# Editing a minibinder against the deamidase CheD

The target, a probable chemoreceptor glutamine deamidase CheD from an unclassified member of the Rhodobacterales, posed a problem of mixed chemistry. Its strands and loops set methionine, valine and isoleucine beside arginines and small polar residues, so the 63-residue helical minibinder had to cover greasy surface without stranding polar groups. All structures and binding outcomes here were computational estimates, and none was measured.

Target sequence: MKTTPVIYITQGQCQISLDPDTEISTILGSCVAACLWDVEARVGGMNHFLLPFGAKAGVGGSLRYGVHSMETLINGLLGKGATRRNLRAKLFGGATMSANLGNIGSDNAKFAQEYLANEDIICVAADLEGPYARRVLFRPTTGHARVMTVRMTDVGVPIDIDAVLPEHRTNDCVLF

Starting binder sequence: QISEKDLKLFAILLKKKFKNDKGDDEFEDDDDEFFLKFVKSFASQFDDKTVLSFIRDLIRRVQ

Folding the sequences together gives this model.
């Protein structure tokens, strides 16, 4: 019996597939994955990027890096037969914690949402920000995604946790 | 200071937390290198004390 191939990507990588048996997987902290697909052409892909932060960003560096990552994915899809107006997107990641050395996760999430809006690409689902490490499995030919989360907290005493906190998802698989 | 051993432990613990009752066969042997790459990049965004607290919290929650 053949197993379904899973292609793993890490930061800076982009993967596209027309194979209906393939899933693309990544793990996200502050980084964002954009999952794009064209249901009529049955082709999709995923990127995984992190905007440079602080002095490492340089003049215009963060924007250029994020735009390059998105263009690589979109142009790759168009080269495989996708039509721009048929593209749909799902966004995941952008973990945000008070202990971060900056607003890295929220900046990544904001960039990705604004990019898709400016490019008129419909974002049909998102699971962004919050103190979560995420694993995403994305099926490029259908656009189906599964997201598993691990809450990342430092060792600390909650100030008033019993009074106000709703139940939060932990280690759950969420279909999007 | 965060050692290579600490990062490997972080990766092992994080991988274990992502498994579910149905998903043990979703992870292949080469996933260990994949998780190690992730934790190295992730940990670079925090000071060493914070990374150690993440590891200690995962230890408590796994056991």
């Amino acid at each position: 019996m053949k197993t379904t191939p899973v292609i793993y990507i890490t930061q800076g990588q982009c993967q596209i597939s027309l194979d209906p048996d393939t899933e693309i997987s990544t793990i996200l902290g502050s980084c964002v994955a954009a999952c794009l697909w064209d249901v009529e052409a049955r082709v999709g892909g995923m990127n995984h990027f992190l905007l440079p932060f602080g002095a490492k960003a340089g003049v215009g560096g963060s924007l250029r890096y994020g735009v390059h990552s998105m263009e690589t994915l979109i142009n790759g899809l168009l080269g495989k037969g996708a039509t721009r107006r048929n593209l749909r997107a799902k966004l995941f990641g952008g973990a945000t914690m008070s202990a971060n050395l900056g607003n890295i996760g929220s900046d990544n999430a904001k960039f990705a949402q604004e990019y898709l809006a400016n490019e008129d690409i419909i974002c049909v689902a998102a699971d962004l920000e919050g103190p979560y490490a995420r694993r995403v499995l994305f099926r490029p030919t259908t656009g189906h995604a599964r997201v598993m989360t691990v809450r990342m907290t430092d060792v600390g005493v909650p100030i008033d946790i019993d009074a106000v906190l709703p139940e939060h998802r932990t280690n759950d698989c969420v279909l999007f | 200071q965060i050692s290579e051993k600490d990062l490997k432990l972080f990766a092992i613990l994080l991988k274990k937390k992502f498994k579910n009752d149905k998903g043990d066969d979703e992870f292949e042997d080469d996933d260990d290198e994949f998780f190690l790459k992730f934790v190295k990049s992730f940990a670079s965004q925090f000071d060493d004390k914070t990374v150690l607290s993440f590891i200690r919290d995962l230890i408590r929650r796994v056991q």

Each mutant was made from, and compared with, the working design, meaning the best binder up to that point. All edits were to the binder.

## L14Q

L14Q, in helix 1, was predicted to be strongly deleterious. The leucine had rested against target V150, and the mutant could not be placed reliably on the target. A polar amide was probably a poor substitute beside that nonpolar side chain. The edit was dropped.

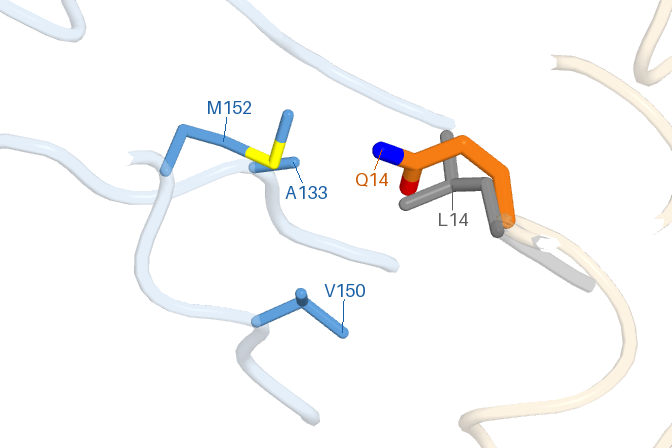
L14Q laid onto the earlier pose near target A133, V150 and M152, with the old side chain gray, the new one orange and target residues blue. Each close-up shows one of several predicted models, with close polar atoms joined by dashes; the text follows the consensus of the predictions, so the two can differ.

## L58F

With L58F in helix 3, the binder was less likely to bind, by the model. Leucine had only grazed target V150 and M152, whereas phenylalanine packed against V150. However, the pose shifted. Despite gains that included a salt bridge from binder D31 to target R135, binder F42 left target G29 and M152, and binder Q45 lost its backbone hydrogen bond to target L101. The ring may have been too bulky for the original fit, and L58 stayed.

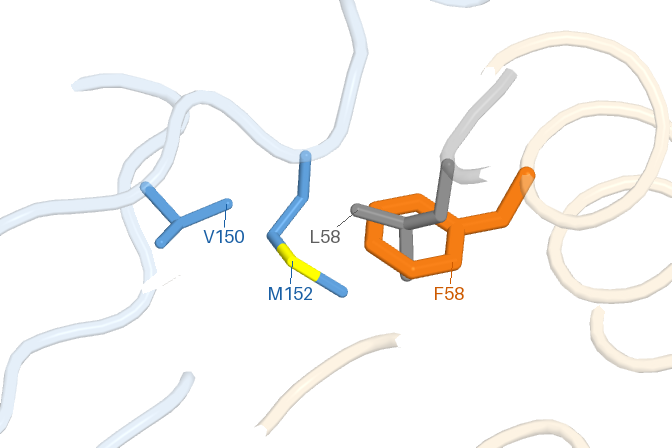
L58F beside target V150 and M152.

## D31F

D31F, in helix 2, was expected to reduce affinity sharply and was discarded. The aspartate had merely brushed target Y8, so its contacts did not explain why the mutant lacked a dependable pose. Removing a negative charge near target R135 was one possible cause.

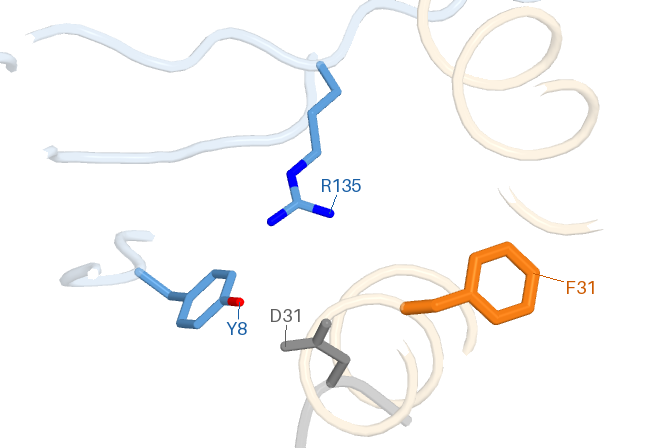
D31F overlaid on the earlier pose, with target Y8 and R135.

## F18R, K37G and L58F

Combining F18R, K37G and L58F, one in each helix, was predicted to destabilize the complex greatly. Binder F18 had lain across target A133, R134, R135, M148, T149 and V150, while K37 and L58 made only glancing contact. No credible pose emerged. Arginine may have been repelled by the target's arginines, and glycine can weaken a helix, but the effects could not be separated. None of the edits was kept.

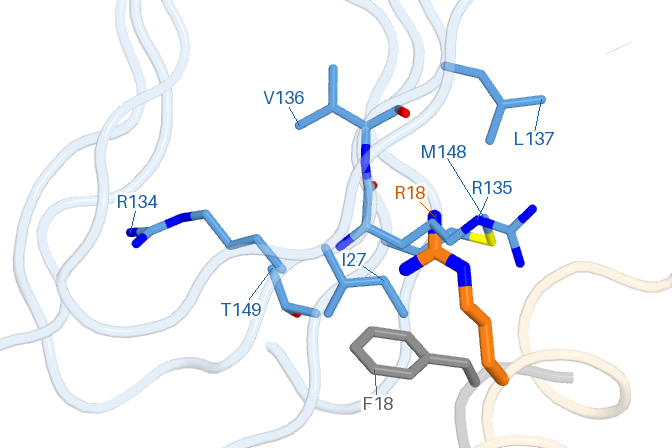
F18R on the earlier pose, among target residues including R134, R135, M148 and T149.

## E28Y, F35S and Q45F

The mutant carrying E28Y, F35S and Q45F was far less likely to bind, by the model. Binder loop residue E28 had skimmed target Y8. In helix 2, F35 had covered target I27, and Q45 had hydrogen-bonded to target S30 and L101 while leaning on I104. The mutant's placement was uncertain, and lost packing or lost hydrogen bonding could each have contributed. The starting binder remained the working design.

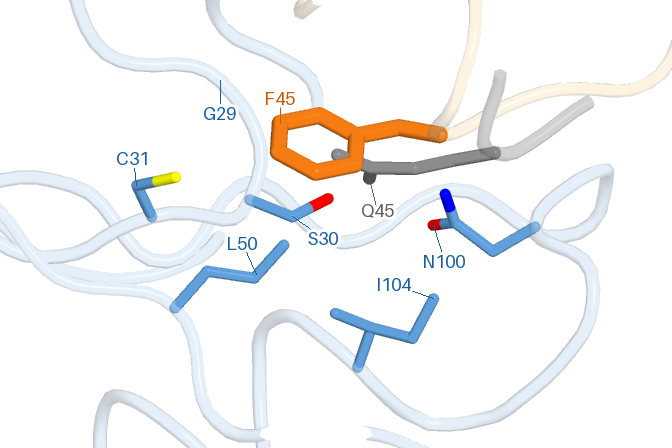
Q45F superimposed on the earlier pose, near target residues including S30, N100 and I104.

## K22F and E28D

K22F in helix 1, together with E28D in the following loop, was expected to enhance affinity substantially. K22 had had no stable partner, but F22 settled onto target M148 and T149, while D28 gave up a faint contact with target Y8. Binder E26 gained a backbone hydrogen bond to target R135 and contact with M148, and binder D31 formed a salt bridge to R135, although binder F54 left target M97.

The new ring plausibly extended the nonpolar patch around binder F18, but neither edit was tested alone here. Both were carried forward.

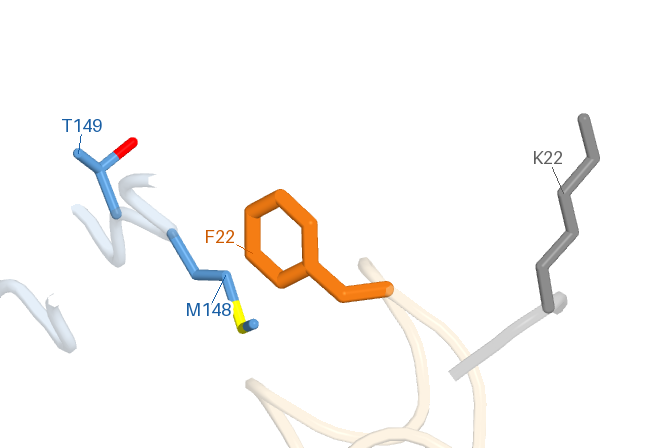
K22F with target M148 and T149, the old binder laid onto the new pose.

## K17E and K37Q

K17E in helix 1 and K37Q in helix 2 were jointly predicted to be highly deleterious. E17 still met target V150 and added a hydrogen bond to target N171, but Q37 loosened the contact that K37 had by then made with target T10. Binder F22, E26 and F42 lost packing against target T149, M148 and G29, respectively. The new hydrogen bond apparently could not offset these losses, and both lysines were retained.

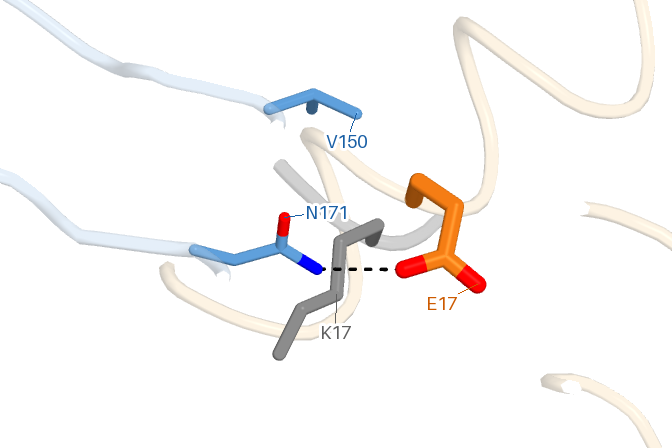
K17E alongside target V150 and N171.

## D28P and F46N

The loop edits D28P and F46N were predicted to destabilize the complex severely. P28 reached target V6, but N46 hardly met target M97, where phenylalanine had covered M97, A99 and N100. The binder shifted, losing hydrogen bonds from its E26 to target R135 and from its D57 to target T153. Either the missing ring or a proline-constrained loop could have been responsible. The pair was rejected.

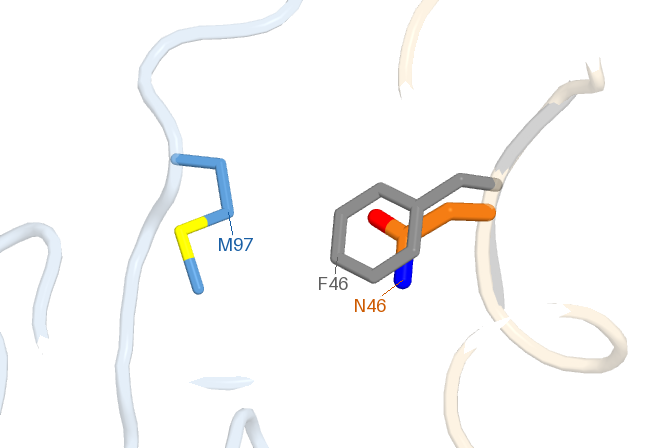
F46N near target M97, with the old binder overlaid on the new pose.

## F18I

A large reduction in affinity was expected from F18I in helix 1. The phenylalanine had spanned the target strands bearing R135 and M148, and with isoleucine no reliable binding mode was found. Hydrophobicity alone seemed insufficient, perhaps because a shorter, branched side chain could not reproduce the ring's broad face. F18 stayed.

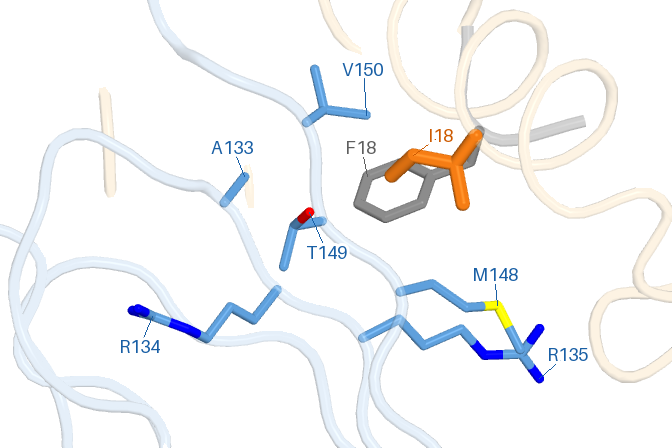
F18I placed on the earlier pose, with target A133 to R135 and M148 to V150.

## R61F

R61F, in helix 3, left the binder much less likely to bind, by the model. Arginine had hydrogen-bonded to the backbone of target R151, which a phenylalanine side chain cannot do. That loss may explain why the mutant had no well-defined position on the target. The edit was not adopted.

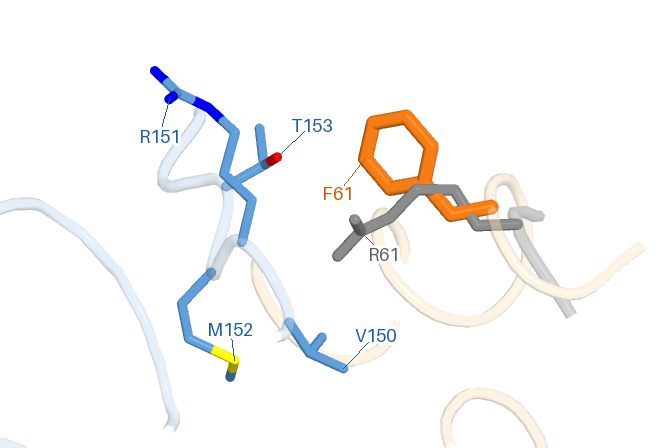
R61F laid onto the earlier pose beside target V150, R151, M152 and T153.

## F18Q

The prediction for F18Q in helix 1 was strongly deleterious. The ring's packing around target M148 and V150 gave way to an unresolved pose. Like isoleucine, glutamine lacked a broad aromatic surface, and burying its amide would probably have carried a further cost. The working design was unchanged.

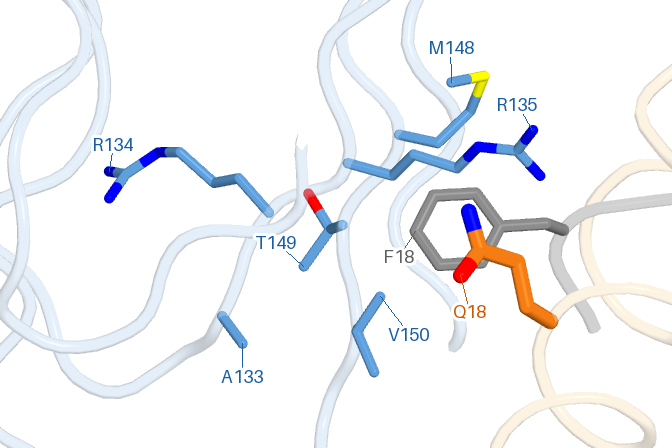
F18Q with target A133 to R135 and M148 to V150.

## F34I

F34I, in helix 2, was predicted to stabilize the complex. In the working design, phenylalanine had contacted target Y8 and T10, whereas isoleucine lay against Y8 and I27. Binder F42 lost its contact with target G29. A compact, branched side chain seemed to fit these target strands better than a ring, and I34 joined the working design.

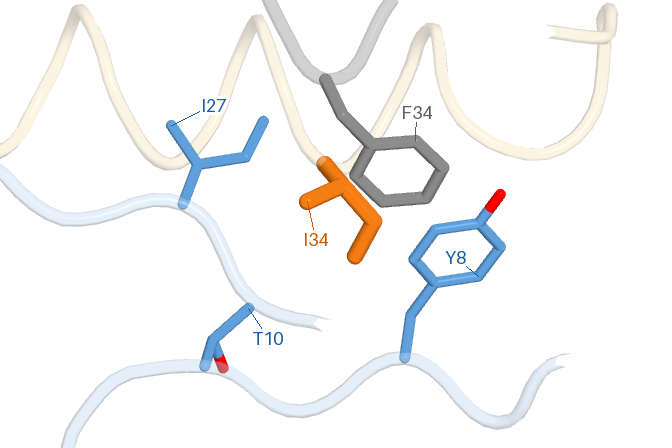
F34I among target Y8, T10 and I27.

## N20R, D31E and R56K

N20R, D31E and R56K, spread across the three helices, made the binder more likely to bind, by the model. Neither R20 nor K56 held a lasting target contact. E31 preserved the aspartate's packing against target Y8 and its salt bridge to target R135. Elsewhere, binder F46 traded target L101 for A99 and N100, and binder F27 left target M148.

Glutamate's extra reach may have eased the salt bridge, but the contacts did not single out a cause. All three edits were kept.

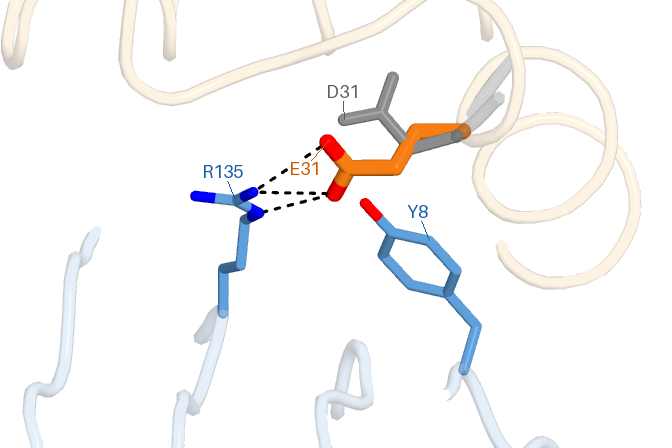
D31E next to target Y8 and R135.

## D28E

D28E, which restored the original loop residue, was predicted to be about neutral. By this stage D28 had formed a hydrogen bond to target Y8, which E28 only grazed, and in the mutant binder F22 gained contact with target N171. The hydrogen bond was evidently either worth little or compensated. D28 remained in the working design.

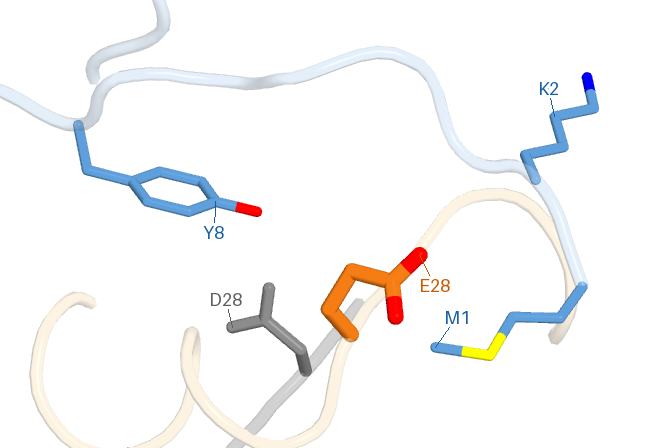
D28E with target M1, K2 and Y8.

## K17F, F18L and F27Y

K17F and F18L in helix 1, with F27Y in the loop, were expected to reduce affinity greatly. F17 touched target V150 and N171, L18 kept most of the old ring's neighbours, and Y27 moved from target R135 to V6. As the pose shifted, binder E26 lost both its hydrogen bond to target R135 and its salt bridge to target R146. The result fitted a preference for phenylalanine at binder position 18, although the other edits could have contributed. None was carried forward.

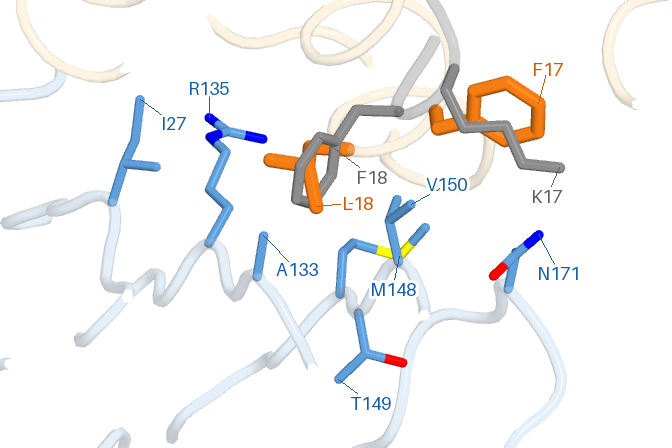
F18L and K17F among target residues including R135, M148, V150 and N171.

## E26I, Q45F and D57S

Major destabilization of the complex was predicted for E26I in the loop, Q45F in helix 2 and D57S in helix 3. Binder E26 had engaged target R135, R146 and M148, Q45 had hydrogen-bonded to target S30, and D57 had rested on target T153. No trustworthy pose remained. Depriving target R146 and S30 of polar partners was a plausible cause, though no edit was isolated. The mutant was set aside.

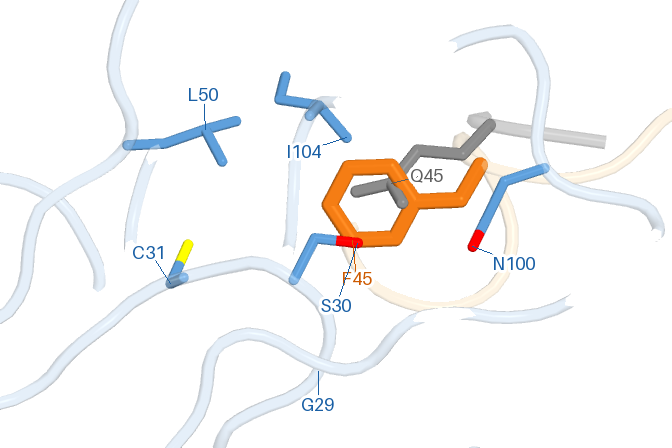
Q45F on the earlier pose, with target residues including G29, S30, L50 and I104.

## F38L and K56I

F38L in helix 2 and K56I in helix 3 were predicted to be very deleterious together. Binder F38 had covered target I27, L28, G29 and A133, while K56 had no persistent partner. The mutant could not be positioned with confidence. Loss of the ring seemed the likelier cause, although an effect of I56 could not be excluded. Neither edit was kept.

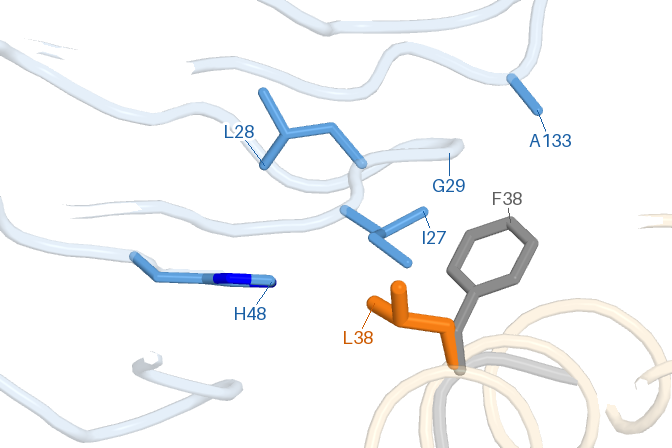
F38L overlaid on the earlier pose, with target I27, L28, G29, H48 and A133.

## The final design

The best design carried N20R, K22F, E28D, D31E, F34I and R56K. By the model, it was far more likely to bind than the starting binder, and its interface was predicted with confidence.

Final binder sequence: QISEKDLKLFAILLKKKFKRDFGDDEFDDDEDEIFLKFVKSFASQFDDKTVLSFIKDLIRRVQ

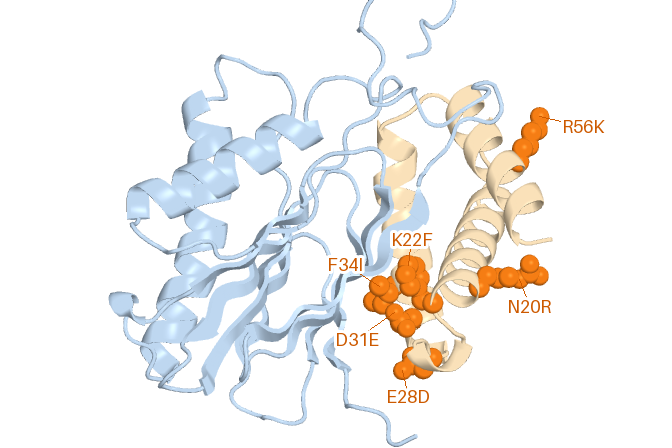
The whole final complex, with the target pale blue, the binder pale orange and side chains that differ from the start as orange spheres.

## What the predictions favored

The predictions favored nonpolar side chains shaped to each patch of the target. The clearest cases were phenylalanine at binder position 18, across the target strands bearing R135 and M148, and the smaller isoleucine at position 34, against target Y8 and I27. Combined edits also supported rings at binder position 22 over target M148 and T149, at 38 over target I27 to G29, and at 46 against the target's M97 loop. Beside target V150, leucine was preferred to glutamine at binder position 14 and to phenylalanine at 58.

Around this packing, the favored design supplied polar partners: acidic E26 and E31 for target R146 and R135, Q45 for target S30, and R61 for the backbone of target R151. The evidence for E26 and Q45 came only from combined edits, and binder position 28 accepted either acid. By these predictions, the changes to avoid were replacing the ring at position 18, making nonpolar contacts polar, adding bulk that shifted the pose, and exchanging the polar partners for hydrophobic side chains.